Target, a CdiI immunity protein domain-containing protein from Cellulosimicrobium: MTTHHSLDAFFGSFFHQDWEEDYGSPAGALARFLDLVGPSRYDGLVDEIDSTLDRYRSDEQVVEWINGRLHAELYREAVGMPLRDWLLVVRGEVTARITASDLDGP

Starting design, an 87-residue minibinder: PSEEERREAEDEETILYVVELYPDKFRLVLERAEAGTFTQEQARAIFESMPRHNKRVLIRRMGVDPGSPAGFAEAVRAALDLYDRAQ

Computed backbone of the complex, before any changes:
Amino acid sequence: MTTHHSLDAFFGSFFHQDWEEDYGSPAGALARFLDLVGPSRYDGLVDEIDSTLDRYRSDEQVVEWINGRLHAELYREAVGMPLRDWLLVVRGEVTARITASDLDGP
Amino acid sequence: PSEEERREAEDEETILYVVELYPDKFRLVLERAEAGTFTQEQARAIFESMPRHNKRVLIRRMGVDPGSPAGFAEAVRAALDLYDRAQ
Repeated sequence: MTTHHSLDAFFGSFFHQDWEEDYGSPAGALARFLDLVGPSRYDGLVDEIDSTLDRYRSDEQVVEWINGRLHAELYREAVGMPLRDWLLVVRGEVTARITASDLDGP
Repeated sequence: PSEEERREAEDEETILYVVELYPDKFRLVLERAEAGTFTQEQARAIFESMPRHNKRVLIRRMGVDPGSPAGFAEAVRAALDLYDRAQ
């Protein structure tokens, strides 16, 4: 188990039975999570995602982690791609937020 | 393990996730409570920011009521203690 648990908390907290009603889409849930944790956590999240992708080299392993271990009700049908590929989308969104923050300065 | 034991383990895991999402805010809550400056409005803002599942578990397991800043702070202290023991 890593010392960075933000992704576990994201998947385990946001994707329970009524999540689509609460967030509208996986992108909506992600936006809510990133707003919640704030910019000070974004570099750590990128590192967490990279470690996770290195640890789970197949989509089946990511599915077992997200759906099996974390009990998240998030499936490829909702994201429109394999869940492992969606982690790359998540990484891109976090990186975009970092870049936007840097351009705005302080 | 029984159904009750499994549910208790899942609830405990959810409490750990809550702390993981909010560690700086939870420490700030305790600081403000000790200073006597933690307000109902602050408690409501933090509670309402939580995922619905987390709110349900906090109410059920910790008796959280954001209308009671002192009670909310006591629940935060208990959650932080649980988190520290799980490290």

The site was a largely helical face of the target, with a hydrophobic patch (Ala9, Phe14, Phe33, Leu36), an acidic edge (Asp18, Asp22), and histidines and arginines around the rim. The binder met it mainly with its first helix and the start of its fourth. All structures and binding outcomes here were computed, and none was measured.

E20D, in the binder's first helix, was predicted to be damaging. Glu20 had rested against the target's His5 and Ala9, with a backbone hydrogen bond to Arg41. Aspartate keeps the charge but is one carbon shorter, and this mutant could not be placed reliably on the target. The starting sequence remained the working design.

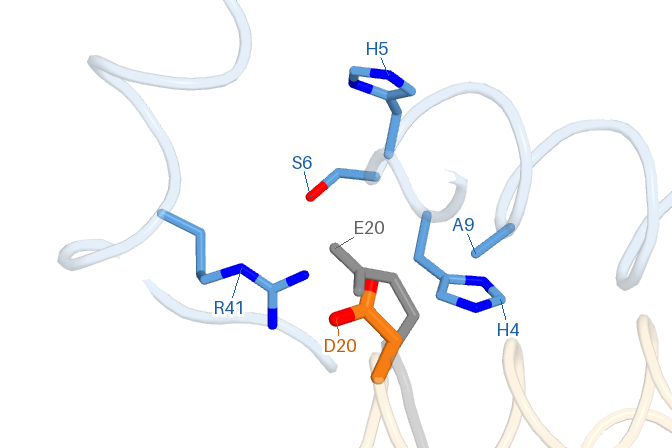
E20D near the target's His5, Ala9 and Arg41, with the old side chain gray, the new one orange and target residues blue. Dashes in these pictures mark polar contacts in a single prediction; the discussion ignores those that don't recur across predictions.

L21Q/P23Y/E48R gave a large predicted loss. The binder's Leu21 had sat against Ala9, Phe33 and Leu36 of the target, while its Pro23 and Glu48 only grazed the target's Arg41 and Arg32, respectively. No dependable complex emerged. A polar amide on the hydrophobic patch was a plausible cause, though the three mutations were not separated.

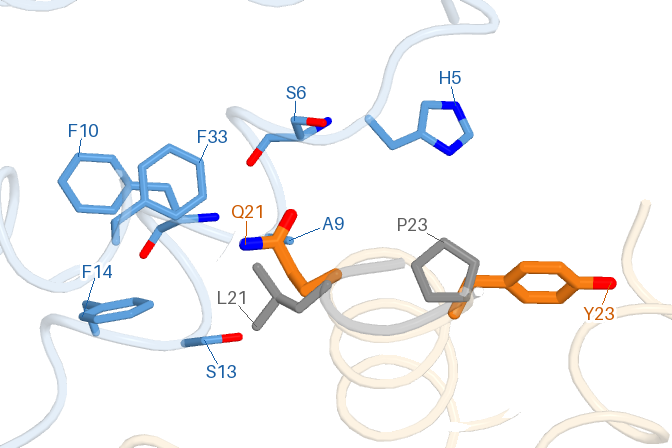
L21Q and P23Y laid onto the earlier pose, near the target's Ala9, Phe14 and Phe33.

Computed binding went down sharply with E20Q/E48R/R52I, and the binding mode became uncertain. Arg52, in the binder's fourth helix, had formed salt bridges with the target's Asp18 and Asp22, which isoleucine cannot do. The mutant also neutralized Glu20 and put a positive charge near the target's Arg32, so any of the three could have contributed.

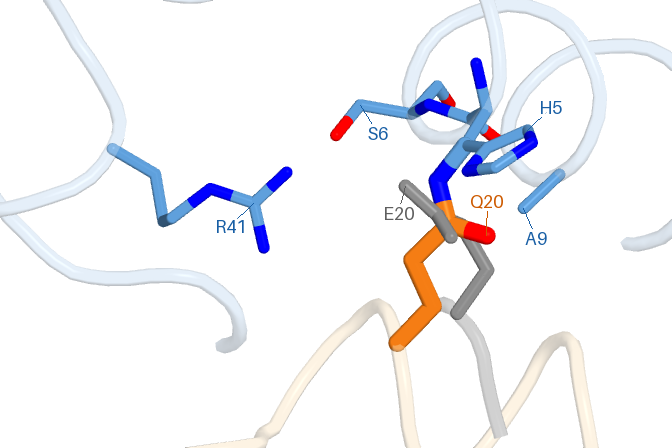
E20Q beside the target's His5, Ala9 and Arg41.

H53D was expected to be a much weaker binder. The binder's His53 had lain against the target's His16, and with aspartate there was no convincing placement. Losing the ring and adding a negative charge near the acidic edge may both have counted against it.

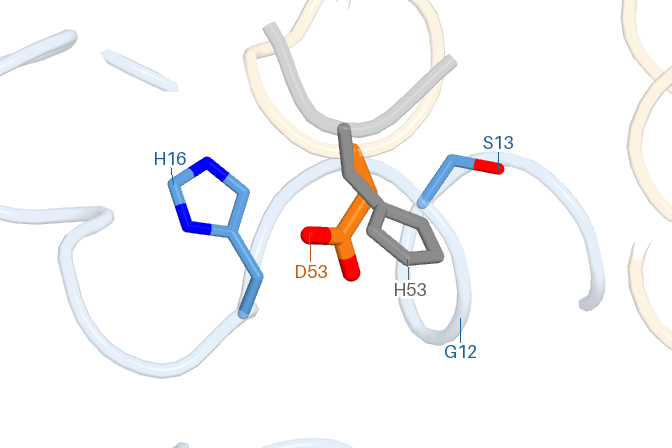
H53D with the target's Gly12, Ser13 and His16.

E13Q/E20D/S49E brought a large predicted gain and became the working design. In the first helix, Glu13 had made no lasting contact, whereas Gln13 hydrogen-bonded to the backbone of the target's Arg69. Asp20 gave up the target's Ala9, kept His5 and Arg41, and added a hydrogen bond to the His5 backbone. Glu49, in the third helix, preserved serine's backbone bond to the target's Arg32. The binder's Leu21 also reached the target's Phe14, and its Pro23 settled against His4 and Arg41. Since E20D alone had been unfavorable, its effect evidently depended on the accompanying mutations.

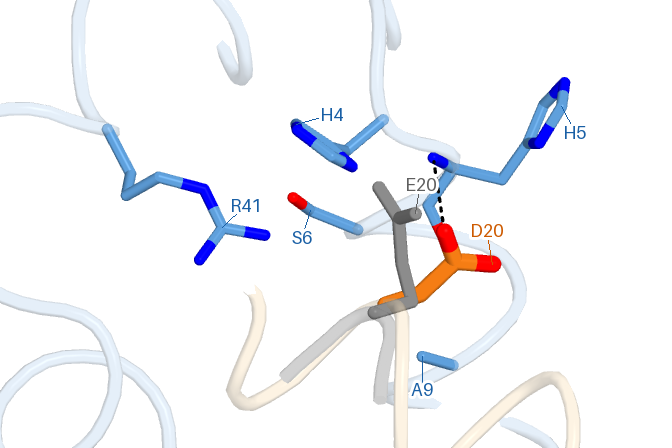
E20D among the target's His4, His5, Ala9 and Arg41.

E49I was far inferior by the score and left the complex poorly defined. Glu49 had bonded to the target's Arg32 through backbone, which does not readily explain a side-chain preference. A branched hydrocarbon may have suited this charged rim less well than a polar group.

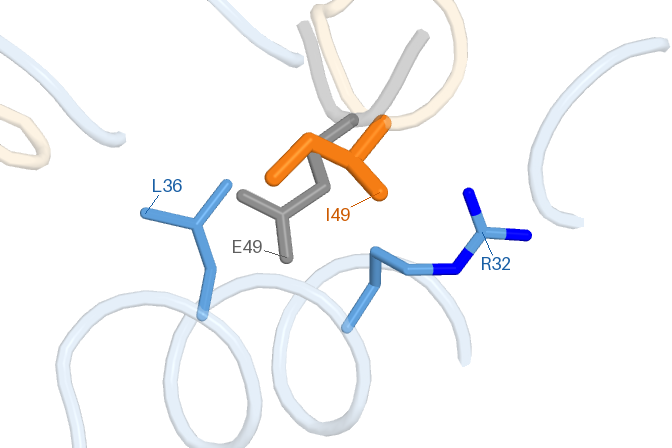
E49I next to the target's Arg32 and Leu36.

Y22E was predicted to be highly damaging. Tyr22, in the loop after the binder's first helix, had covered the target's Leu36, and the glutamate mutant found no reliable fit. A carboxylate is costly to shield from water and probably made a poor partner for leucine.

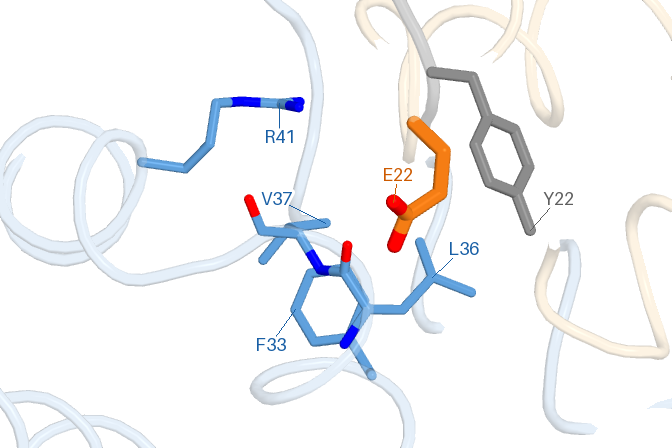
Y22E laid onto the earlier pose, near the target's Phe33, Leu36, Val37 and Arg41.

With the reversion D20E, computed binding went down. Glutamate regained the target's Ala9 and formed a salt bridge with Arg41, but lost the bond to the His5 backbone. The binder's Gln13 also let go of the target's Arg69, and its Pro23 of His4 and Arg41. In this background the shorter acid seemed to seat the surrounding residues better.

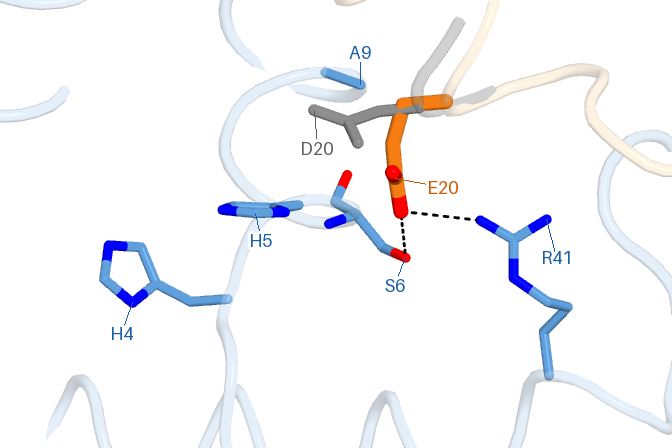
D20E with the target's His4, His5, Ala9 and Arg41.

K25Q was predicted to be advantageous and was carried forward. Lysine and glutamine at this position in the binder's second helix both only brushed the target's Leu36, so the contacts did not account for the gain.

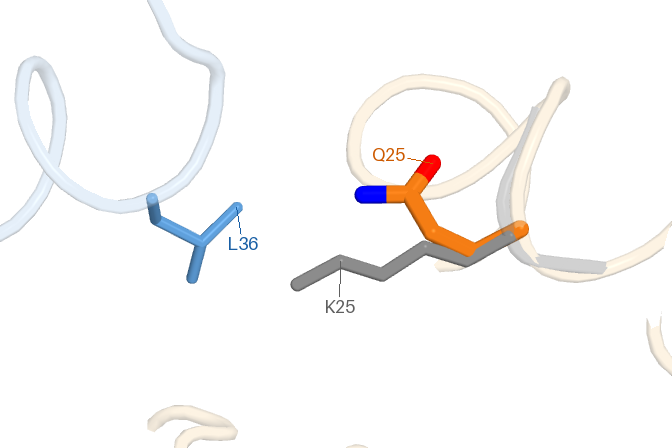
K25Q beside the target's Leu36.

Q40A/R56P/R85A produced a steep predicted loss, with no trustworthy binding mode. The binder's Gln40 and Arg85 had made no regular contact, but its Arg56 had formed a salt bridge with the target's Asp18. Proline cannot make that bridge and tends to disrupt helices, making it the likeliest cause, though it was not tested alone.

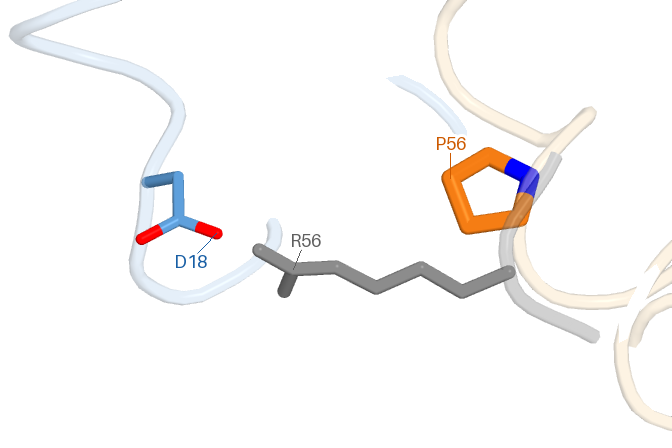
R56P laid onto the earlier pose, opposite the target's Asp18.

P51A/R52F was also expected to bind much more weakly, and its position on the target was unresolved. Pro51, in the loop before the binder's fourth helix, had nestled against the target's Ser13 and Phe14. The mutant gave up that rigid ring along with the charge that let Arg52 pair with the target's Asp18 and Asp22, and either loss could have mattered.

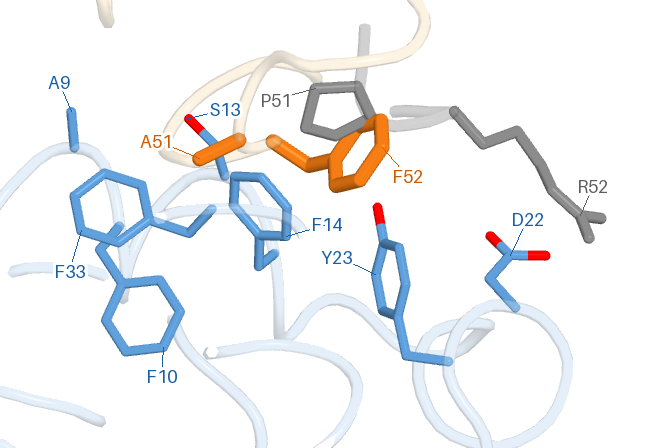
P51A and R52F laid onto the earlier pose, near the target's Ser13, Phe14 and Asp22.

D20E/E49S was predicted to be tolerated, with no real change, and was not kept. Asp20, by then also bonded to the target's His4, gave way to a glutamate that touched His5 and Ala9 and formed a salt bridge with Arg41. Ser49, like Glu49, only skimmed the target's Arg32. The binder's Gln13 lost hydrogen bonds to the target's Arg69 and His71, and its Pro23 left His4. The preference for Asp20 again appeared to depend on context.

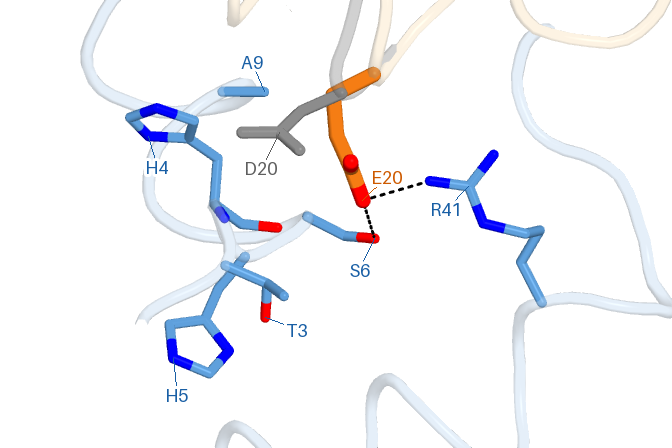
D20E alongside the target's His4, His5, Ala9 and Arg41.

Y22F/P23G left computed binding about level, and the working design stayed as it was. Phe22 still covered the target's Leu36, suggesting that the tyrosine hydroxyl was dispensable. Gly23 lost proline's contacts with the target's His4 and Arg41. The binder's Asp20 also left the target's His5 and its Tyr83 left Thr2, while its Glu49 moved closer to Leu36.

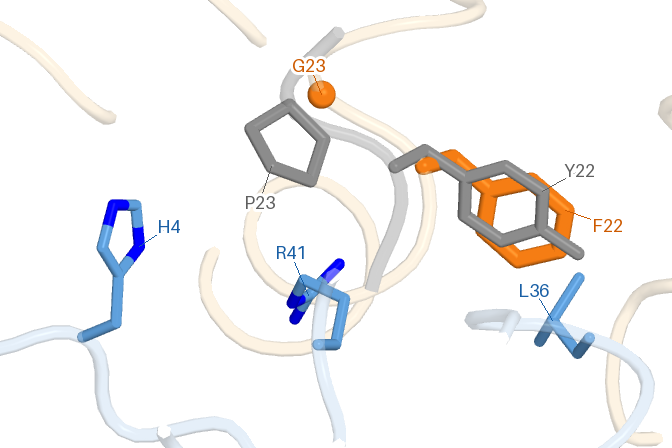
Y22F and P23G near the target's His4, Leu36 and Arg41.

E10F/L21N was a large predicted loss and could not be docked with confidence. In the binder's first helix, Glu10 had touched the target's His71, and Leu21 had contacted Ala9, Phe14, Phe33 and Leu36. As with glutamine earlier, a polar amide probably suited this patch poorly, although Phe10 may have shared the blame.

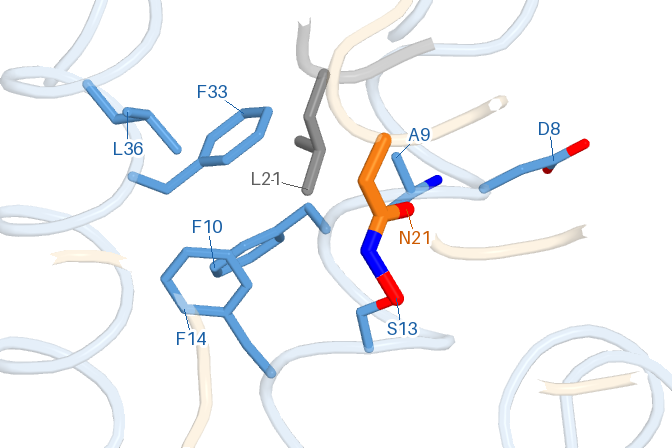
L21N facing the target's Ala9, Phe14, Phe33 and Leu36.

Computed binding fell steeply with K55Q, and no clear binding mode remained. Lys55, in the binder's fourth helix, had made no persistent contact, so the interface offered no direct explanation. Its charge may have helped at a distance, given the target's acidic edge.

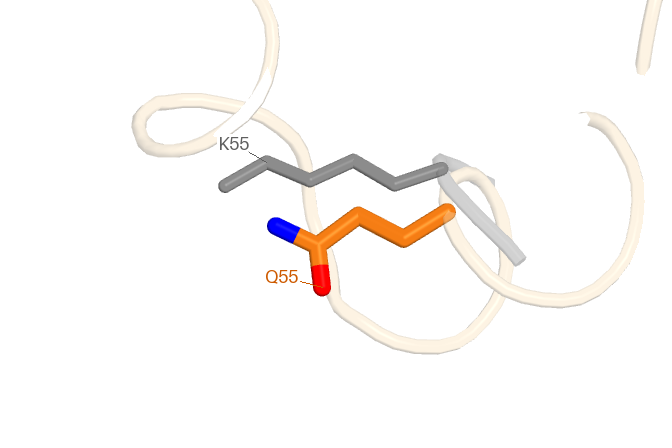
K55Q, with no target residue close enough to be drawn.

I46L was much inferior by the score. Neither side chain at this position in the binder's third helix made steady contact with the target, and the only contact lost was the bond from the binder's Gln13 to the target's His71. Altered packing within the binder was possible, but the contacts left the size of the drop unexplained.

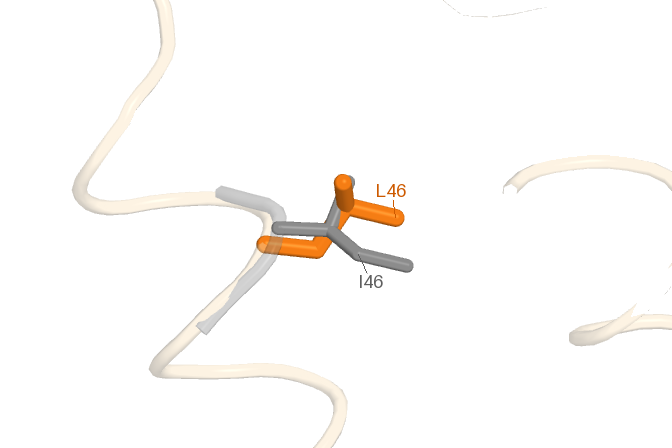
I46L, with no target residue within drawing range.

Y22M/R27E was expected to be a stronger binder and became the working design. Met22 took over tyrosine's contact with the target's Leu36, offering a flexible nonpolar chain in place of a ring. Position 27, in the binder's second helix, stayed clear of the target as either arginine or glutamate. The binder's Gln13 lost its bond to the target's His71, this time alongside a gain. Neither mutation could be credited alone.

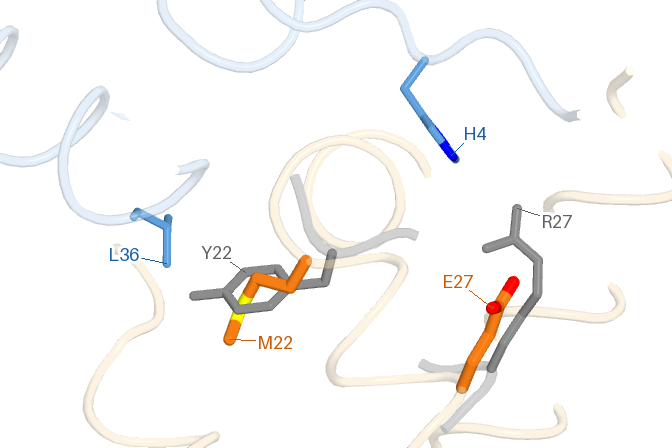
Y22M and R27E with the target's His4 and Leu36.

The best design overall was this last one, E13Q/E20D/Y22M/K25Q/R27E/S49E, which had a confidently modelled interface and was far superior to the start by the score: PSEEERREAEDEQTILYVVDLMPDQFELVLERAEAGTFTQEQARAIFEEMPRHNKRVLIRRMGVDPGSPAGFAEAVRAALDLYDRAQ

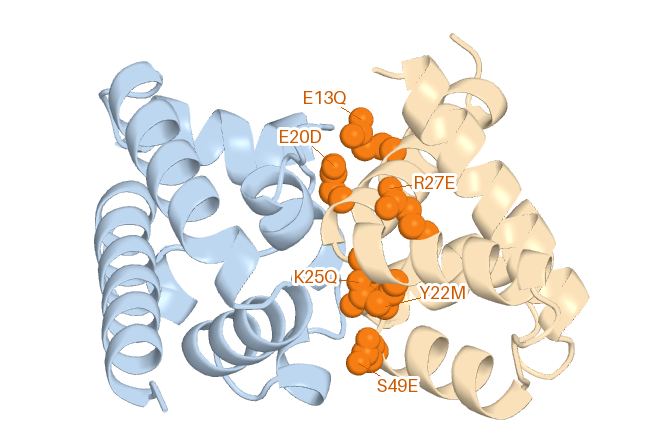
The whole final complex, with the target pale blue, the binder pale orange and side chains that differ from the start as orange spheres.

The predictions favored a binder with a nonpolar center: leucine at 21 on the target's Ala9, Phe14, Phe33 and Leu36, and methionine or an aromatic ring at 22 on Leu36. On the fourth-helix side they favored keeping Arg52 and Arg56 opposite the target's Asp18 and Asp22, His53 on its His16, and Pro51 on its Ser13 and Phe14, though of these only His53 was mutated alone. At the rim they favored an acid at binder position 20, near the target's His4, His5 and Arg41, with aspartate preferred only in some backgrounds. Glutamate or serine suited binder position 49, and glutamine outperformed lysine at 25.

Three further binder contacts were present in the final model but never tested: Tyr17 on the target's Asp8, Ala9 and Gly12, Asn54 bonded to Ser13, and Tyr83 on Thr2 and His4. In the binder, the predictions argued against amides at 21, acids at 22 or 53, isoleucine at 49, and removing the fourth helix's positive charges. They also favored keeping Ile46 and Lys55, where modest mutations were costly even without steady contact with the target.